The target is a galectin from Caenorhabditis bovis.

Target sequence: MADGDEFIITAKLFEQNQLSRARALFELYSSSGAIILHFRHDFETPSQKKKIVLNSWSVWGWGNELHHASPFKPGQHVKIHVKKLGDIYEITLTDGVVLTFPHRFSDTQNPTSFYYLGDWTFSKIQMICAKRNSESE

Starting nanobody, numbered sequentially along the chain: QVQLQESGGGLVQAGGSLRLSCAASGNTEDAHLVGWYRQAPGKEREFVAAIFFLDATLYADSVKGRFTISRDNAKNTVYLQMNSLKPEDTAVYYCASIVFGYWGQGTQVTVSS

Predicted complex (target, then binder):
């Protein structure tokens, strides 16, 4: 995933009575197995407040968590756009809210694989590559 | 929840080898990123190696070239092959489901000089 590339997720969150983990997450991995972007929606439960958590993970452990209010609701169909913009990721949520997350790794450690898990079902995963001229390298 | 069980620890002479196993049961999907950590007496727990389910691997600098992490998806088991062991490798070794924070009970590795 290079600068200007977009990663787009279309998914349906589980209904409240279908929750198993009470979390819905996706992760972007580097080729070395580090988590460049951990995106998690935590469902509201008696023991857990609804929120979005953003983080990264490496040999040094988890980085600092960023927390945001989550606009997602149980059973909702959602679309999430992730765009790489140099040293940040711009994350656009279904309601138009835009979150940012820093690229915490070197310029050569970029997302190469994707994983998802938890209380949602994916219907579509898209990678949109930014236009690149052969002379601009 | 995923349950993790380590095995394969023991006593070995410096320069020797051991292979640790981390068997996952229950919600094995939660073990998509598995790590090995170790803790020596009086020290903080430190990262050793990790493997992502697509077989990308990460190593601490102190074990690169000596330790190899691998997995067998059919057995839901992650392995740590430890070669050229040194006394400073003596520790309790733990496997973990990193994203969900589940830990095994640990297995003792003792490297004698």
């Amino acid at each position: 995933m290079a600068d200007g590339d977009e990663f787009i997720i279309t998914a349906k969150l589980f209904e409240q009575n279908q929750l198993s983990r009470a979390r819905a997450l996706f992760e972007l991995y580097s080729s070395s197995g580090a988590i460049i972007l951990h995106f998690r929606h935590d469902f509201e439960t008696p023991s857990q407040k609804k929120k979005i958590v953003l983080n990264s993970w490496s040999v040094w452990g988890w980085g600092n968590e960023l927390h945001h209010a989550s606009p997602f609701k149980p059973g909702q169909h959602v679309k999430i756009h992730v765009k790489k913009l140099g040293d940040i990721y711009e994350i656009t949520l279904t309601d138009g809210v835009v979150l940012t997350f820093p690229h915490r790794f070197s310029d050569t450690q970029n997302p190469t694989s994707f994983y998802y898990l938890g209380d949602w079902t994916f219907s579509k995963i898209q990678m949109i590559c930014a236009k690149r001229n052969s002379e601009s390298e | 929840q995923v349950q993790l069980q380590e095995s394969g620890g023991g006593l070995v002479q410096a320069g020797g080898s051991l292979r640790l196993s981390c068997a996952a049961s229950g919600n094995t999907e939660d073990a998509h990123l598995v790590g090995w950590y170790r803790q020596a007496p009086g020290k903080e727990r430190e990262f050793v190696a990790a493997i992502f389910f697509l077989d990308a691997t990460l190593y601490a600098d102190s074990v690169k070239g000596r330790f190899t992490i691998s997995r067998d998806n059919a057995k839901n088991t992650v392995y740590l092959q430890m070669n050229s062991l040194k006394p400073e490798d003596t520790a309790v070794y733990y496997c973990a489901s990193i994203v969900f924070g589940y830990w095994g009970q640990g297995t003792q590795v003792t490297v004698s000089s």

All structures and effects on binding here are a prediction model's best guesses, not measurements.

## Design 1: H32 in CDR1

What does H32->D do?

Prediction: It greatly destabilizes the complex. Binder H32 hydrogen-bonds to target E27 and Y29 and rests against Y115; with aspartate, the nanobody cannot be placed reliably. A negative charge beside E27 is a likely cause.

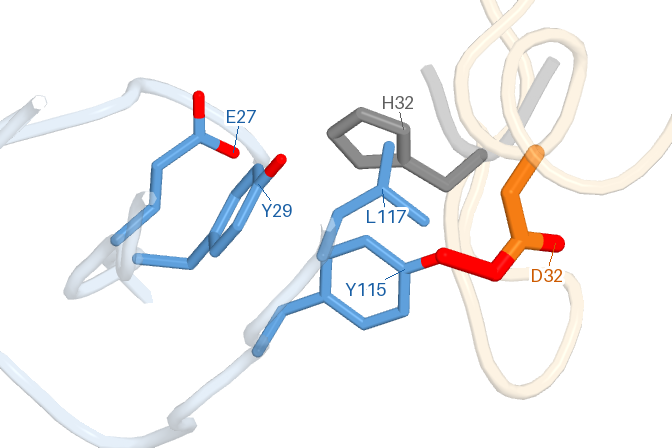
H32->D, with the old side chain gray, the new one orange, and target E27, Y29, Y115 and L117 blue. The close-ups each come from a single predicted structure, whose polar contacts are dashed; some don't hold up in repeat predictions, and the text doesn't count them.

## Design 2: Longer side chains

How does D30->E/V99->L fare?

Prediction: It scores far below the parent. Binder D30 forms a salt bridge with target R21, while V99 sits against target E27 and W62. Each replacement adds just one carbon, yet no dependable arrangement emerges, and either could be responsible.

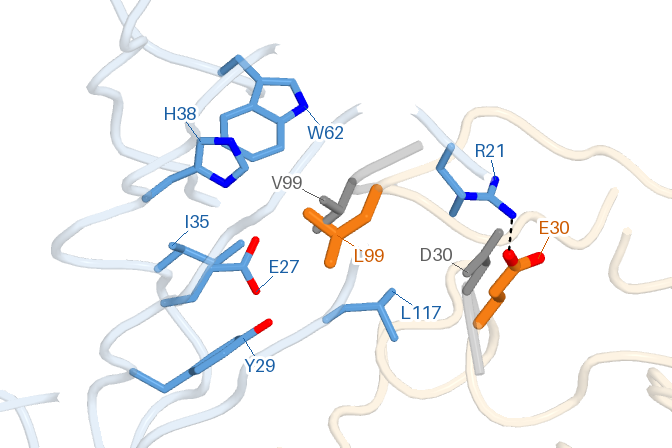
D30->E/V99->L near target R21, E27 and W62.

## Design 3: CDR1 and F100

What comes of N27->K/E29->P/F100->V?

Prediction: This is a poorer predicted binder. Where N27 grazes target R21, K27 hydrogen-bonds to target S20 but brings like charges together. P29 keeps the backbone hydrogen bond to target Y115 and loses the salt bridge to R21. V100 gives up phenylalanine's packing against target R21, L25 and L117. Both charge and packing may contribute.

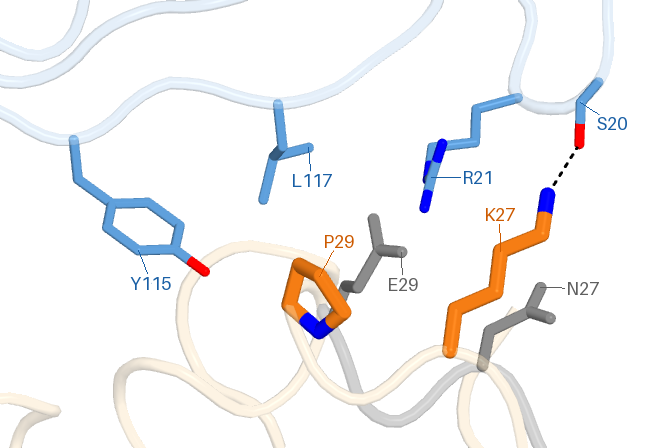
N27->K/E29->P beside target S20, R21 and Y115.

## Design 4: Across the CDRs

Does H32->M/Y59->V/V99->K change the picture?

Prediction: It brings a large predicted loss, with no clear binding geometry. Methionine cannot reproduce H32's hydrogen bonds, and lysine puts a long, charged chain where valine fits against target E27 and W62. Binder Y59 only brushes the target, making it a less obvious suspect.

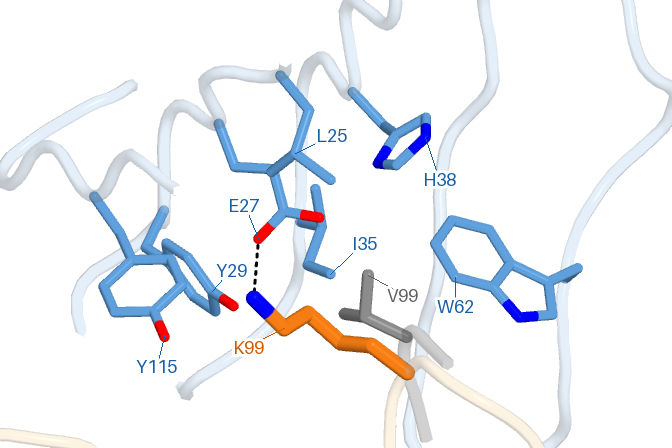
V99->K among target E27, H38 and W62.

## Design 5: A ring at 58

What happens with L58->F?

Prediction: The design scores far below the parent. Both side chains lie against target S32, G33, W57 and V59, so the contacts do not explain the drop. Leucine's shape may simply fit better.

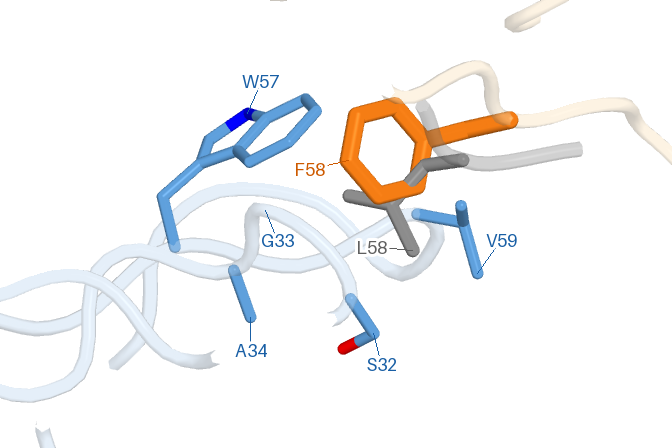
L58->F beside target S32, G33, W57 and V59.

## Design 6: Acid to amide

How does the complex respond to D30->N?

Prediction: It is strongly destabilized, and the nanobody's placement becomes uncertain. Asparagine is about aspartate's size but cannot form its salt bridge with target R21, suggesting that the charge matters here.

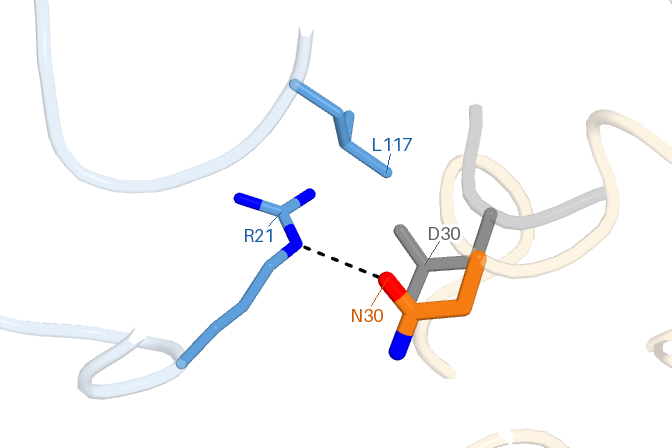
D30->N with target R21 and L117.

## Design 7: CDR1 and CDR2

Where does H32->T/L54->I/L58->Y land?

Prediction: It scores far below the parent, without a trustworthy docked structure. Threonine may be too short for H32's hydrogen bonds to target E27 and Y29, and tyrosine adds a ring where phenylalanine already fared poorly. Binder L54 only skims target S113.

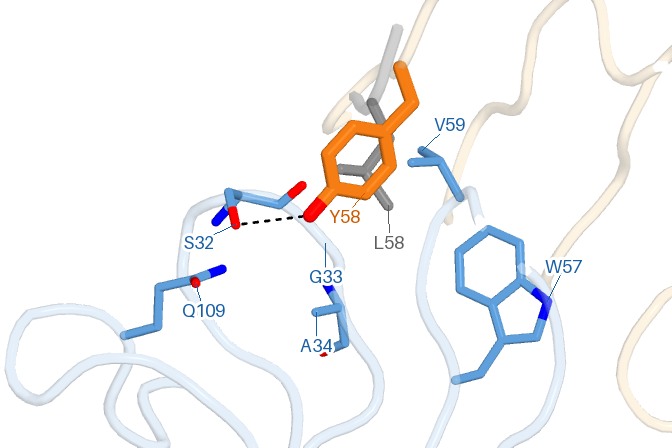
L58->Y near target S32, G33, W57 and V59.

## Design 8: Positions 56 and 98

What about A56->T/I98->M?

Prediction: This is a much poorer predicted binder. In the parent, A56 meets target S32, and I98 nestles against target W57 and W62. Added bulk or altered branching could disturb these fits, but the new complex is too uncertain to tell.

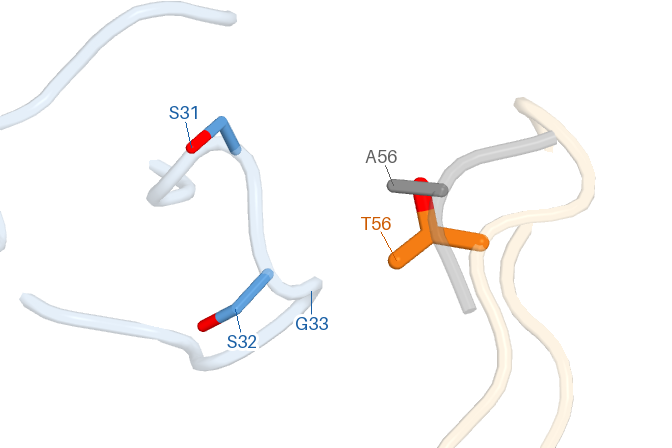
A56->T beside target S31, S32 and G33.

## Design 9: Alanine to leucine

What is the effect of A50->L?

Prediction: It sharply destabilizes the complex. Leucine presses against target W57, which alanine hardly reaches. Among other shifts, binder F47 loses its packing with W57, and L58 with target S32. The larger side chain may be displacing its neighbors.

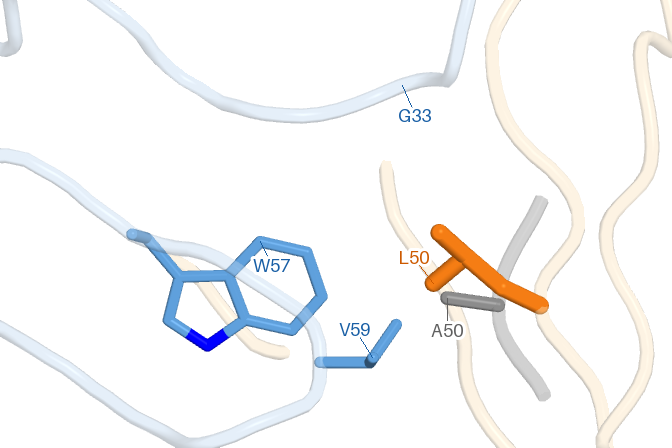
A50->L with target G33, W57 and V59.

## Design 10: One larger, one smaller

How does L33->F/I98->V compare with the parent?

Prediction: It scores far below it. F33 retains contact with target Y29, I35 and W57. V98 stays against target W57 and W62, adding a backbone hydrogen bond to W62. CDR2 contacts shift too, but nothing clearly accounts for the result.

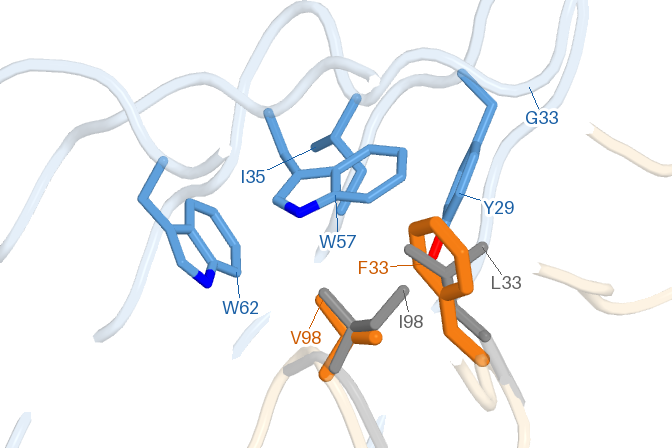
L33->F/I98->V among target Y29, I35, W57 and W62.

## Design 11: Positions 33, 53 and 99

What follows from L33->R/F53->Q/V99->A?

Prediction: A large predicted loss follows, with no well-defined placement. Arginine brings charge to leucine's site among target Y29, I35 and W57. Glutamine removes a ring from target Y115, and alanine offers less surface to W62. Reduced hydrophobic packing is a plausible explanation.

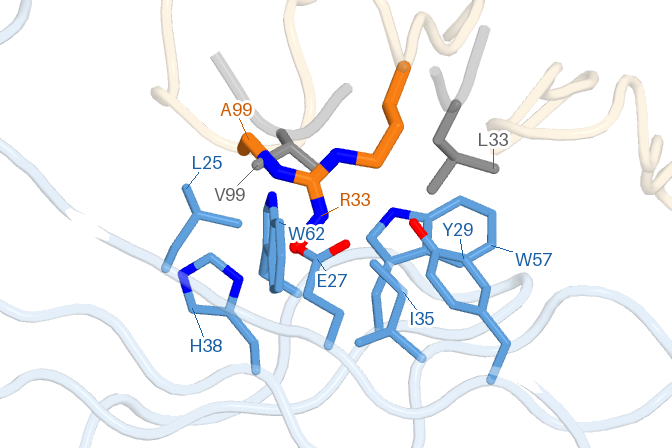
L33->R/V99->A near target Y29, I35, W57 and W62.

## Design 12: Rings in CDR2

How does F52->L/L58->Y turn out?

Prediction: It is a poorer predicted binder. L52 keeps phenylalanine's contact with target Y29 but not Y115. Y58 gains a hydrogen bond to the backbone of target S32 but loses leucine's contact with W57. The new bond apparently does not repay the lost packing.

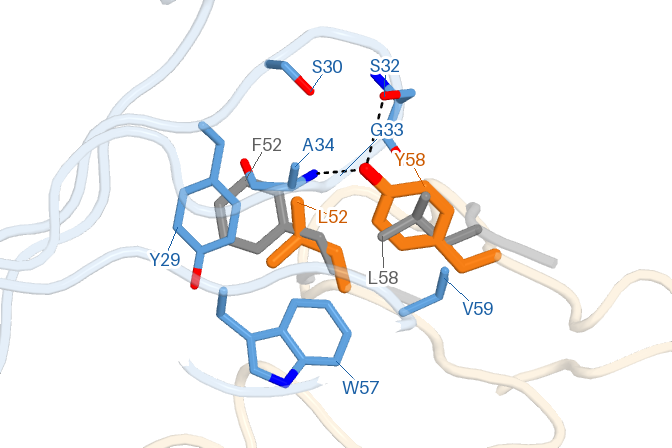
F52->L/L58->Y beside target Y29, S32 and W57.

## Design 13: Glycine at 55

Does D55->G make a difference?

Prediction: It stabilizes the complex, and this design becomes the parent. Neither residue touches the target consistently, so contacts offer no explanation. Glycine might let CDR2 bend more comfortably, or removing the charge might help.

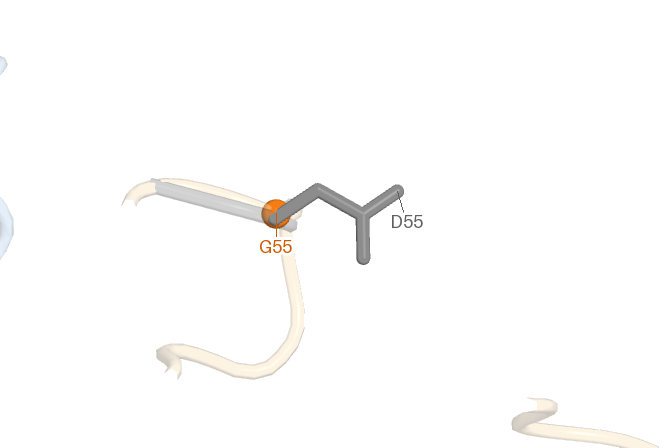
D55->G, with no target residue close enough to draw.

## Design 14: Three aromatic positions

What does F53->L/Y59->L/F100->Y bring?

Prediction: It brings a large predicted loss. L53 sits more firmly against target Y115 than this parent's F53, and binder position 59 remains marginal. Y100 keeps target R21 and L117 but loses L25. Its hydroxyl may suit that hydrophobic spot poorly, though the replacements are not tested separately.

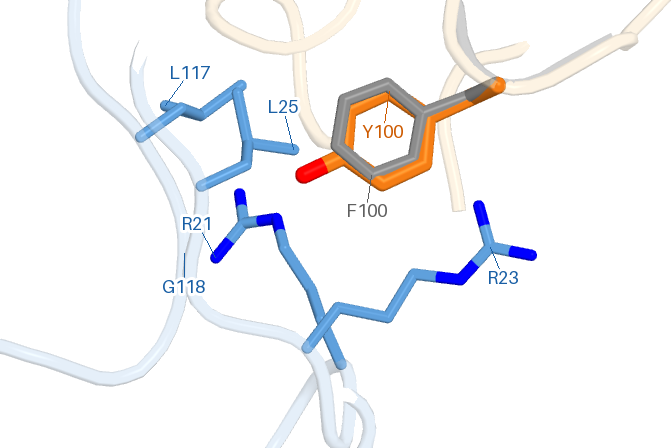
F100->Y among target R21, L25 and L117.

## Design 15: Smaller side chains

How does E29->D/F52->N/A56->G perform?

Prediction: It scores above the parent, and all three replacements carry forward. D29 preserves the backbone hydrogen bond to target Y115 and contact with L117. N52 keeps target Y29 but loses Y115, while G56, like alanine, skims target S31 to G33. Binder F53 picks up target Y29 as L33 lets go, and L58 gains target A34. No single replacement can claim the credit.

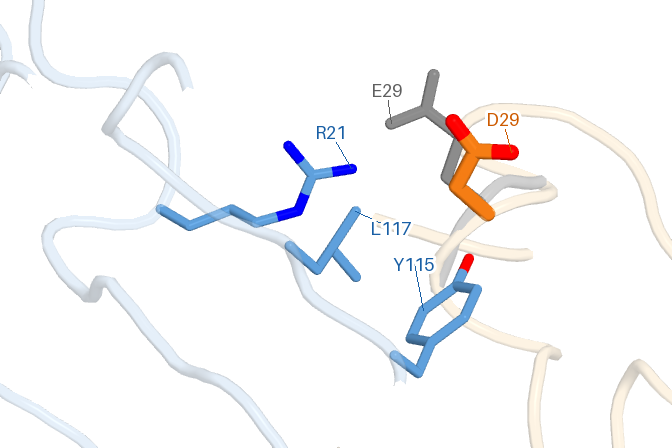
E29->D with target R21, Y115 and L117.

## Design 16: Positions 29, 50 and 52

What is the verdict on D29->E/A50->L/N52->I?

Prediction: It greatly destabilizes the complex, leaving the binding geometry unresolved. In the parent, D29 contacts target Y115 and L117, N52 meets target Y29, and A50 already rests against target W57. Crowding by L50 would fit design 9, but the other replacements may contribute.

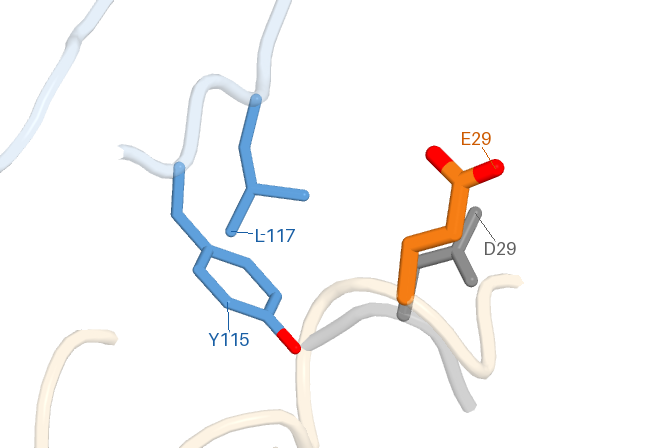
D29->E beside target Y115 and L117.

## Design 17: Positions 30 and 56

Where does D30->E/G56->A lead?

Prediction: It yields a predicted gain, and both replacements are kept. E30 retains the salt bridge to target R21 and adds packing against it, while binder D29 now pairs with R21 too. A56 remains peripheral; binder N52 and L58 lose target Y29 and A34, respectively. Better engagement of R21 may explain the gain. This also casts suspicion on V99->L in design 2, although that parent differs.

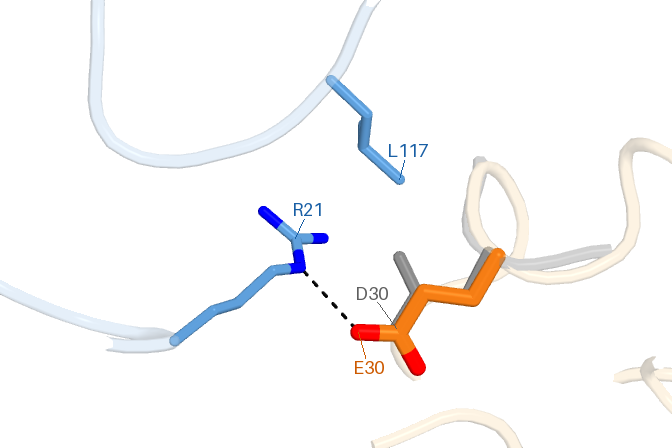
D30->E with target R21 and L117.

## What this target wants

Design 17 is the best overall and a far better predicted binder than the start, carrying E29->D/D30->E/F52->N/D55->G.

Final sequence: QVQLQESGGGLVQAGGSLRLSCAASGNTDEAHLVGWYRQAPGKEREFVAAINFLGATLYADSVKGRFTISRDNAKNTVYLQMNSLKPEDTAVYYCASIVFGYWGQGTQVTVSS

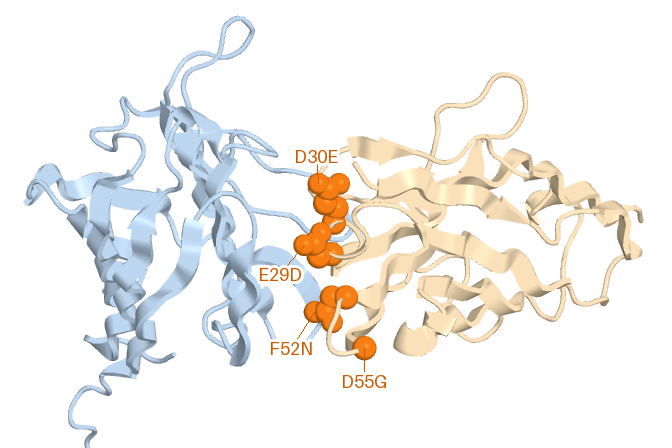
The final complex, with the target pale blue, the binder pale orange, and side chains that differ from the start as orange spheres.

The predictions favor acidic residues at binder positions 29 and 30, facing target R21, and histidine at 32 for hydrogen bonds to target E27 and Y29. Hydrophobic side chains carry most of the remaining interface: binder L33, F47, L58 and I98 gather around target W57, while I98 and V99 meet target W62. Binder F53 lies against target Y29 and Y115, and F100 against target L25 and L117.

They also favor keeping alanine at binder position 50 and using glycine at 55, while position 52 need not be aromatic. They argue against aspartate at 32, asparagine at 30, leucine at 50 and a ring at 58. Every design altering binder position 33, 98, 99 or 100 scores below its parent, though always alongside other replacements, so even conservative changes there deserve caution.